# Fitting a minibinder to a bacterial universal stress protein

An arginine stands out on the last strand of our target, a positive charge beside a largely hydrophobic surface. The target is a bacterial universal stress protein, and we approach it with a 75-residue minibinder.

The target sequence: MQPITDILVPTDFSDHARYALEYAAELARRLGATLHILHVIEPIIYPAEWGYSQVGLTELEQELHRMAQQELDKLVEALRAEGLAVRAEILHGRASEQIVRYAQEHGIGLISIGTHGRGGLEHFLFGSTTERVLRKAPCPVLAVRLPQGEQSRG

The starting binder: SKKKKKIVLPLKLKKDKPGIEIELFIGEDQAPVRITQDEDGNVEVETTDGPDVEVTEEEDEDGDTIVTIVATYED

Predicted starting complex, target first:
């Protein structure tokens, strides 16, 4: 038997990701595993004729990183207060590729991921990032789907 | 060559969160293990066309259901 020692929770801070994290945290507690919380900032791509300057794009990317770091720090603080072993990281690039690479490099035994992310269309069974992770993951994947009514603030 | 691994997942399903759907994907080209909890707190585990798994259900002190899934897979 190969015990799970490391659980990866990719997050875009959506409701689906929050539920995926909740299930992963309970598993980590029961198994004595380390939680790895990963946020991936994807590159901003736009046509050159839109007139954006490189300086304005750099400032936007820095602000996005700062905002993500603040959200990630809140999650880590809360989880560590519950006694969990937690690692957290922000990466840049295509989310599915960074998630799979991280899982390979850190010996992840389980990925817990929401079925959709921010702006996901409910018509699809899986958001594009989750679908690609499911195809390439080097370990089992726990996909968490919210009931239709839980996706609104309530 | 790939080696077979065994996974043991004690999933806790809280009775105050009915309608949640969890799918466990273990191997390539296999349907997932699907775990759902209905409005009455009843837990259903479906493995049609999916991996061979052993499933046990227990109720904890708070009335929540612990579904333990034991599966073998290749990495």
């Amino acid at each position: 038997m190969q015990p799970i020692t490391d659980i990866l929770v990719p997050t875009d801070f959506s409701d689906h990701a929050r539920y995926a994290l909740e299930y992963a945290a309970e598993l980590a507690r029961r198994l004595g595993a380390t939680l790895h919380i990963l946020h991936v900032i994807e590159p901003i791509i736009y046509p050159a004729e839109w007139g954006y300057s490189q300086v304005g794009l750099t400032e936007l990317e820095q602000e996005l990183h700062r905002m993500a770091q603040q959200e990630l720090d809140k999650l880590v603080e809360a989880l560590r207060a519950e006694g969990l072993a937690v690692r957290a990281e922000i990466l840049h690039g295509r989310a599915s590729e960074q998630i799979v690479r991280y899982a390979q490099e850190h010996g992840i035994g389980l990925i817990s991921i929401g079925t959709h992310g921010r702006g996901g269309l409910e018509h699809f069974l899986f958001g594009s990032t989750t679908e690609r992770v499911l195809r390439k993951a080097p370990c089992p994947v726990l996909a968490v789907r919210l009931p239709q009514g839980e996706q609104s603030r309530g | 060559s790939k080696k077979k691994k065994k996974i043991v997942l004690p999933l806790k399903l809280k009775k105050d969160k009915p309608g949640i759907e969890i799918e466990l994907f273990i191997g390539e080209d296999q349907a997932p293990v699907r775990i759902t909890q209905d409005e009455d707190g009843n837990v259903e585990v479906e493995t049609t066309d999916g991996p061979d798994v052993e499933v046990t259900e227990e109720e904890d002190e708070d009335g929540d259901t612990i579904v333990t899934i034991v599966a073998t897979y290749e990495d």

Every structure we discuss is a computed prediction, and every outcome is calculated from its interface rather than measured.

In the starting model, the binder's first strand lies against a target helix carrying Tyr23 and Leu27. Its second strand pairs with the target strand running from Val141 to that arginine, Arg145. We compare each design with the parent sequence, the best so far. All substitutions are in the binder, and target residues are identified as such.

## Glutamate in place of Lys6, glutamine in place of Leu9, aspartate in place of Glu23, tryptophan in place of Tyr73

This design underperforms badly in silico. In the parent, Lys6 touches target Met1, Leu9 meets target Leu27 and Leu110, Glu23 forms a salt bridge with target Arg145, and Tyr73 rests on target Pro140. The variant has no reliable placement, so we cannot say which loss matters.

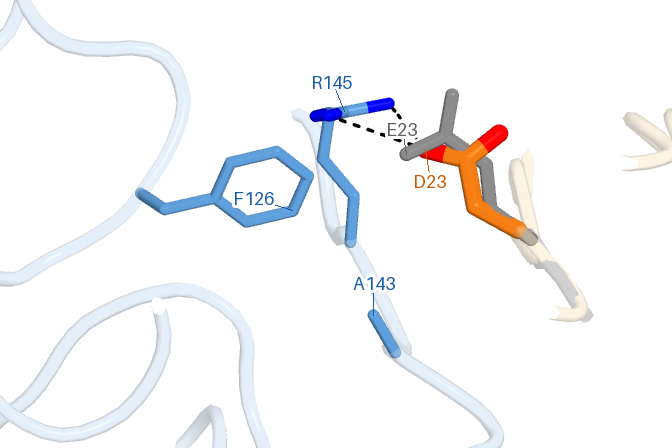
Aspartate in place of Glu23 near target Phe126, Ala143 and Arg145, with the old side chain gray, the new one orange and target residues blue. Dashes in these pictures mark polar contacts in a single prediction; the discussion ignores those that don't recur across predictions.

## Glutamine in place of Leu9, lysine in place of Leu13

The pair is expected to hurt severely, and the docking is again uncertain. Both first-strand leucines cover hydrophobic surface, with Leu13 against target Tyr23. Polar replacements there are probably costly to bury.

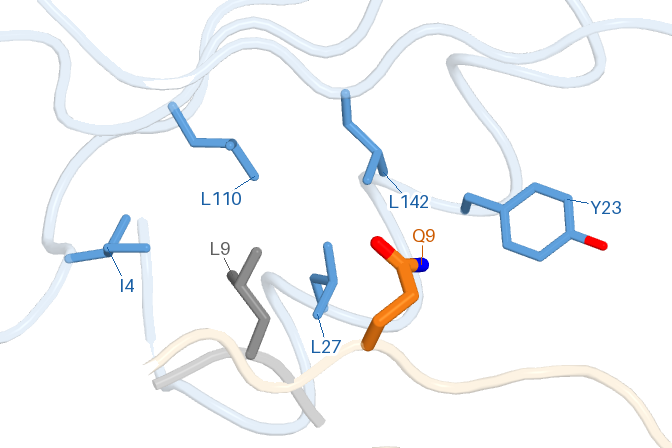
Glutamine in place of Leu9, overlaid on the parent's pose near target Leu27 and Leu110.

## Tyrosine in place of Leu11, phenylalanine in place of Lys12, tryptophan in place of Ile20, leucine in place of Phe25

We get a much poorer predicted binder, with no dependable pose. The parent's Leu11 fits against target Leu27 and Leu142, Lys12 against target Glu26, and Ile20 against target Tyr19, Tyr23 and Val144. New rings may crowd this region, while leucine may underfill the space Phe25 occupies beside target Phe126 and Leu134.

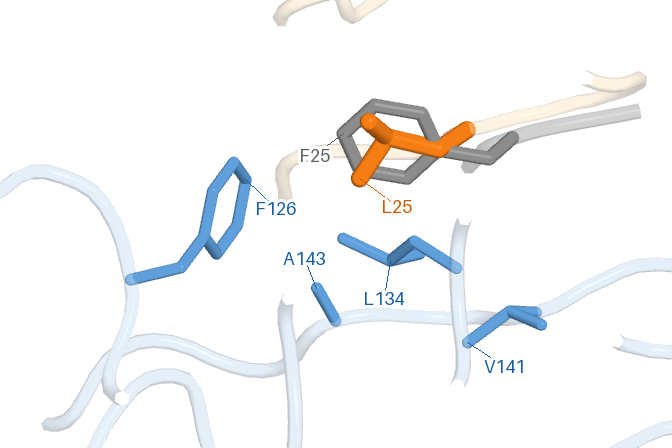
Leucine in place of Phe25 near target Phe126, Leu134, Val141 and Ala143.

## Phenylalanine in place of Leu9, tyrosine in place of Leu11, isoleucine in place of Gly19, arginine in place of Glu21

These substitutions also fall far short in silico, leaving the binder's position unresolved. Gly19 only grazes the target, but Glu21 pairs with target Arg145, so an arginine there could turn attraction into repulsion. The bulkier first strand is another suspect.

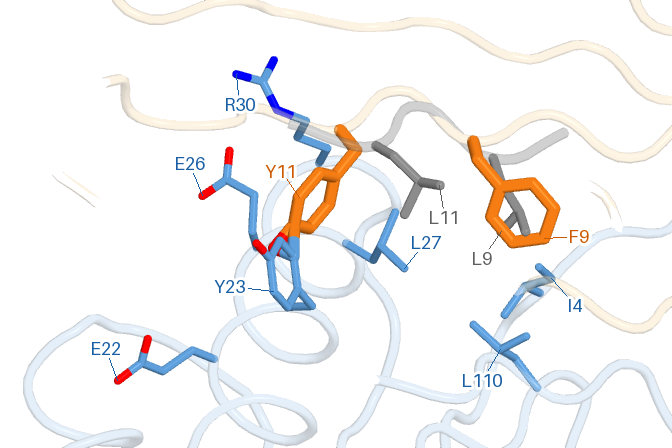
Phenylalanine in place of Leu9 and tyrosine in place of Leu11 near target Tyr23, Leu27 and Leu110.

## Arginine in place of Lys5, phenylalanine in place of Leu9, lysine in place of Leu24, histidine in place of Phe25

Predicted binding is far poorer, and no trustworthy complex emerges. Lys5 has no stable contact to lose. Leu24, however, lies on target Leu142, and making both it and Phe25 more polar plausibly weakens the hydrophobic contacts of the paired strands.

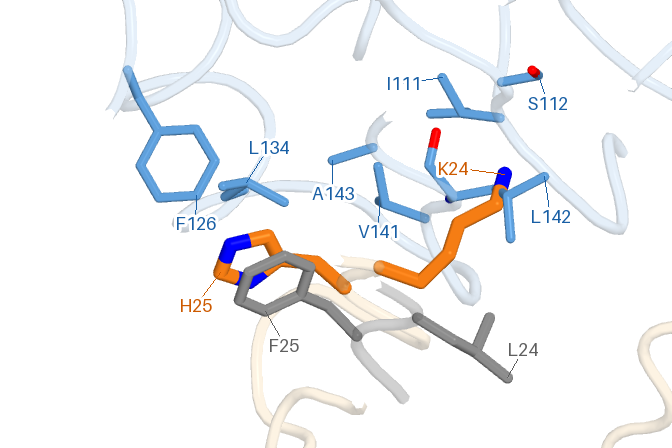
Lysine in place of Leu24 and histidine in place of Phe25, overlaid on the parent's pose near target Phe126, Leu134 and Leu142.

## Tyrosine in place of Pro18, tyrosine in place of Ile22, methionine in place of Glu23, valine in place of Phe25

The design underperforms by a wide margin in silico. Tyr18, like the proline, only brushes the target. Tyr22 gains a hydrogen bond to target Tyr23, and Met23 trades the salt bridge for packing on target Phe126. But Val25 no longer reaches target Phe126 or Ala143, and Leu9, Leu11 and Ile20 all lose contacts, which may outweigh the gains.

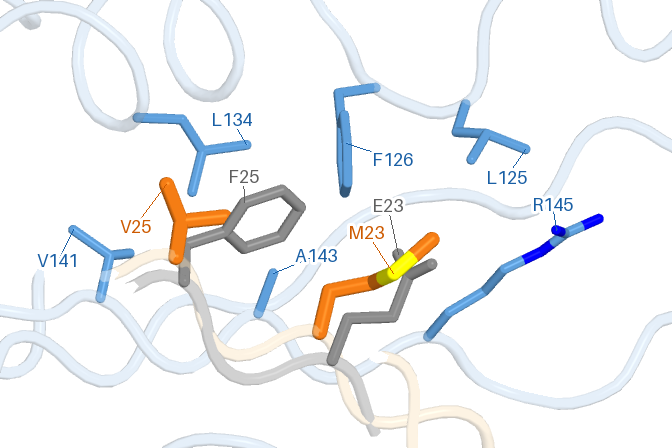
Methionine in place of Glu23 and valine in place of Phe25 near target Phe126, Leu134 and Arg145.

## Leucine in place of Ile7, methionine in place of Leu11, phenylalanine in place of Lys17, valine in place of Ile20

This one is a poorer predicted binder, though less drastically so. Leu7 and Met11 keep their predecessors' partners. Phe17 cannot make the lysine's salt bridge to target Glu22, and the shorter Val20 loses target Tyr19 and Val144. The Glu23 salt bridge also disappears, so several losses may add up.

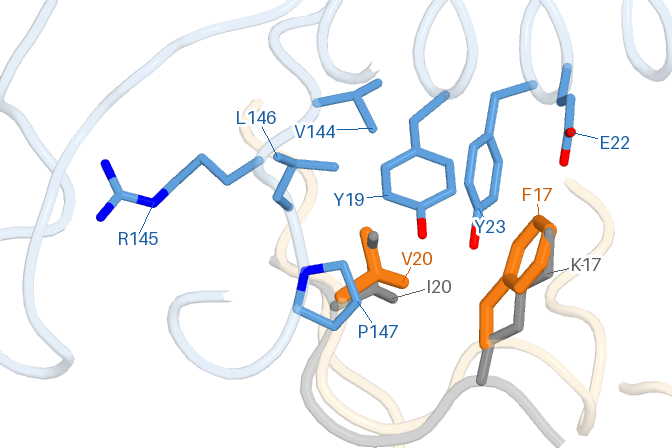
Phenylalanine in place of Lys17 and valine in place of Ile20 near target Tyr19, Glu22, Tyr23 and Val144.

## Valine in place of Pro10, isoleucine in place of Leu13, leucine in place of Lys17, glutamine in place of Glu21

Together these are expected to hurt greatly. Ile13 still meets target Tyr23, but Val10 loses the proline's contacts with target Leu27 and Leu31. Leu17 exchanges its salt bridge for packing on target Tyr19, and Gln21 hydrogen-bonds to target Arg145 without complementing its charge. The Glu23 bridge goes too, suggesting losses in both packing and electrostatics.

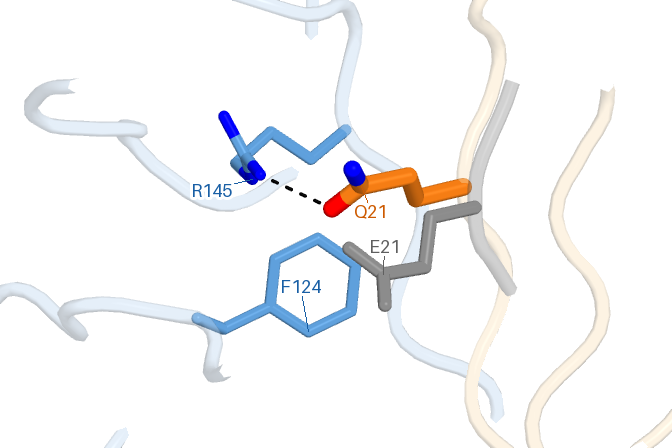
Glutamine in place of Glu21 near target Phe124 and Arg145.

## Isoleucine in place of Pro10, lysine in place of Leu11, serine in place of Pro18, tyrosine in place of Ile22

The result is a far poorer predicted binder that cannot be placed with confidence. Lys11 would bring a charge against target Leu27 and Leu142, a likely penalty. The parent's Pro10 and Ile22 also pack against the target helix, so the blame may be shared.

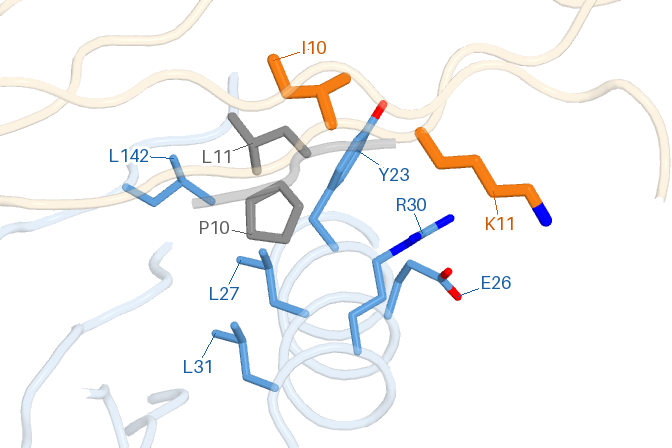
Isoleucine in place of Pro10 and lysine in place of Leu11, overlaid on the parent's pose near target Leu27, Leu31 and Leu142.

## Asparagine in place of Gly19, leucine in place of Glu23

This design outperforms the parent in silico. Asn19 rests on target Pro147, which glycine hardly reaches. Leu23 gives up the salt bridge to target Arg145 but packs on target Phe126, keeping the backbone hydrogen bond to target Ala143. Hydrophobic contact may be worth more here, with Glu21 still serving the arginine, although methionine makes a similar trade in an unfavorable design. We carry both substitutions forward as the new parent sequence, without knowing their separate contributions.

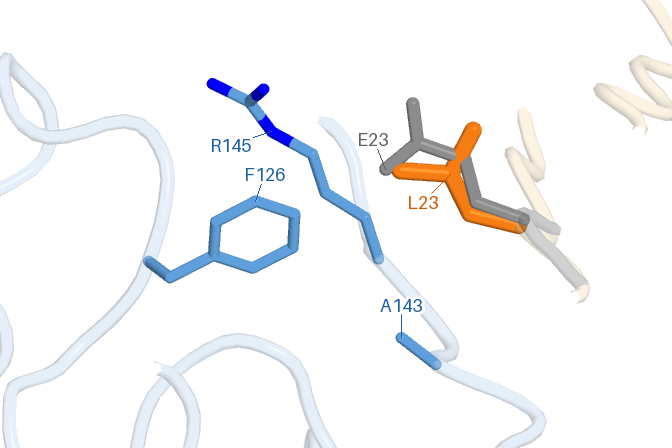
Leucine in place of Glu23 near target Phe126, Ala143 and Arg145.

## Arginine in place of Lys5, valine in place of Leu9

Predicted binding is essentially unchanged, and we keep the parent. Arg5 touches target Gln2, as Lys5 now does. Val9 retains target Leu27 but loses target Leu110, and Leu11 slips off target Leu27. A smaller aliphatic side chain seems tolerable at position 9.

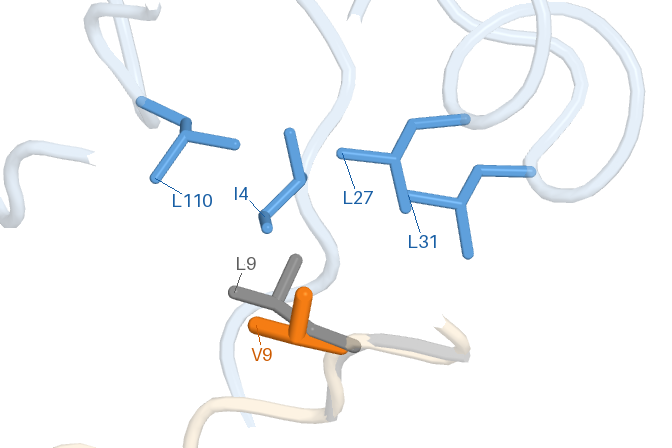
Valine in place of Leu9 near target Leu27 and Leu110.

## Valine in place of Glu21, tyrosine in place of Phe25, lysine in place of Ile26, lysine in place of Glu28

This combination underperforms heavily in silico. Val21 loses target Arg145, and its backbone bonds to target Ala143 instead. Tyr25 loses the phenylalanine's packing and its backbone bond to target Val141, while neither lysine finds a steady partner. The strand pairing appears to have shifted.

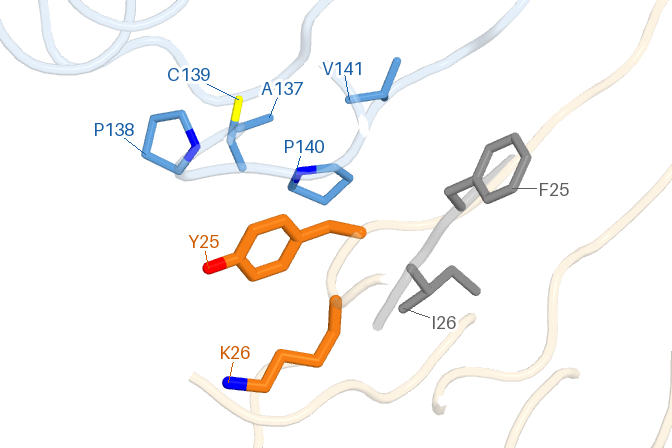
Tyrosine in place of Phe25 and lysine in place of Ile26 near target Pro140 and Val141, with the parent overlaid on the new pose.

## Tryptophan in place of Asn19, methionine in place of Leu24

We obtain a much poorer predicted binder. Trp19 extends its reach from target Pro147 to Arg145 and Leu146, and Met24 stays on target Leu142. Lys17 takes over from Ile20 against target Tyr19. These contacts do not explain so large a drop.

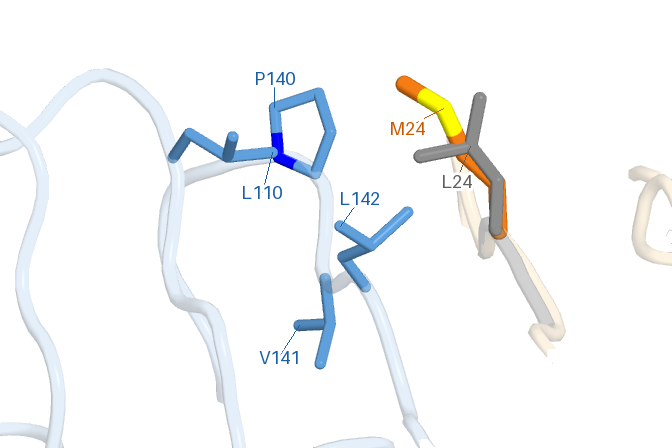
Methionine in place of Leu24 near target Leu110 and Leu142.

## Tyrosine in place of Pro10, valine in place of Leu13

These substitutions are expected to hurt a great deal. Tyr10 keeps the proline's partners, but Val13 scarcely reaches target Tyr23. Leu9 and Leu11 lose contacts and the Lys17 salt bridge breaks, as though the first strand sits less snugly.

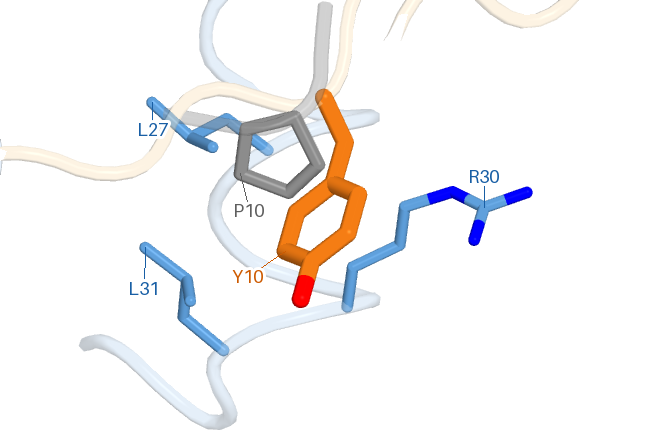
Tyrosine in place of Pro10 near target Leu27, Arg30 and Leu31.

## Proline in place of Gly27, alanine in place of Pro32, alanine in place of Val33, glutamine in place of Asp75

This design is a better predicted binder. Where glycine has no steady contact, Pro27 packs on target Cys139 and Pro140, perhaps also stiffening its loop. Gln75 hydrogen-bonds to the backbone of target Pro138, which aspartate only skims. The alanines contribute little direct contact, but Asp29 gains a backbone bond to target Leu134, and Arg34 reaches target Leu121. The wider interface plausibly explains the gain, and all four substitutions enter the parent sequence together.

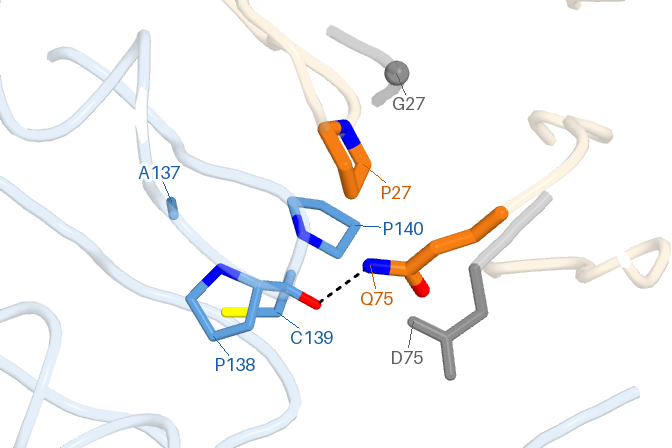
Proline in place of Gly27 and glutamine in place of Asp75 near target Pro138, Cys139 and Pro140.

## Phenylalanine in place of Leu9, arginine in place of Pro10, methionine in place of Asn19, tyrosine in place of Ile20

In silico, this design falls far behind the parent. Phe9 gains target Ile4 and Pro140 but leaves target Leu27, and Met19 stays on target Pro147. Arg10 loses the proline's packing and comes near the like-charged target Arg30, while Tyr20 loses target Tyr23 and Val144. Leu11, Lys12 and Lys17 shed contacts too, suggesting a looser fit along the helix.

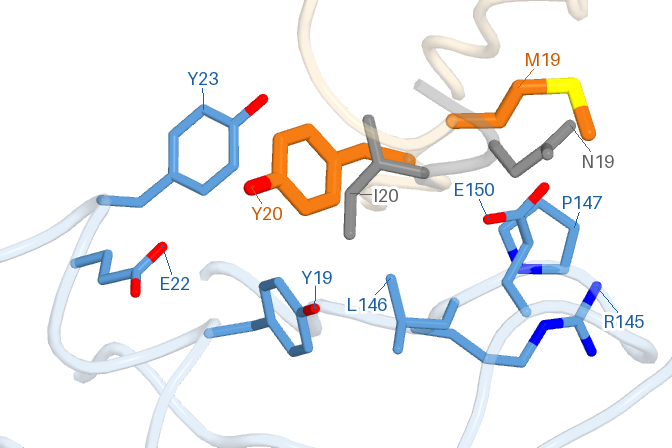
Methionine in place of Asn19 and tyrosine in place of Ile20 near target Tyr19, Tyr23 and Pro147.

## What this target wants

The best design overall carries Asn19, Leu23, Pro27, Ala32, Ala33 and Gln75. It outperforms the starting binder in silico, and its interface is modelled with confidence.

The final sequence: SKKKKKIVLPLKLKKDKPNIEILLFIPEDQAAARITQDEDGNVEVETTDGPDVEVTEEEDEDGDTIVTIVATYEQ

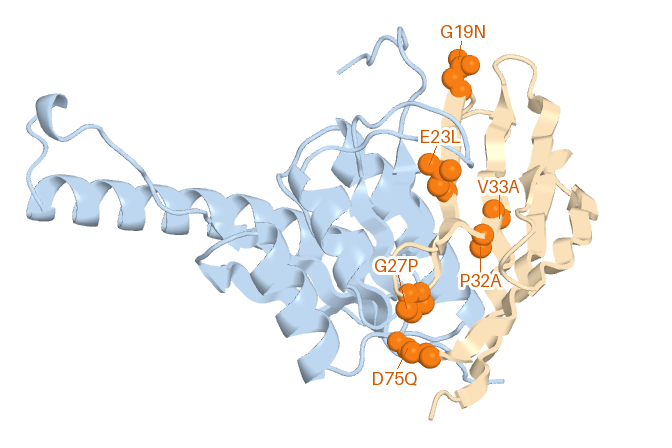
The final complex, with the target pale blue, the binder pale orange and side chains that differ from the start as orange spheres.

Because substitutions come in groups, our preferences for individual positions are inferences. The predictions favor a second strand whose backbone at binder positions 21, 23 and 25 pairs with target Arg145, Ala143 and Val141. They favor aliphatic side chains at 7, 9, 11, 13, 20, 22 and 24, with proline at 10, covering the hydrophobic surface around target Tyr23, Leu27 and Leu142. Leu23 and Phe25 cover target Phe126 and its neighbors.

At the edges, the favored design pairs Lys17 with target Glu22 and Glu21 with target Arg145, and extends its reach through Asn19, Pro27 and Gln75. The predictions argue against polar or aromatic replacements for the first-strand leucines, against resizing Ile20, and against giving up Pro10, Glu21 or Phe25.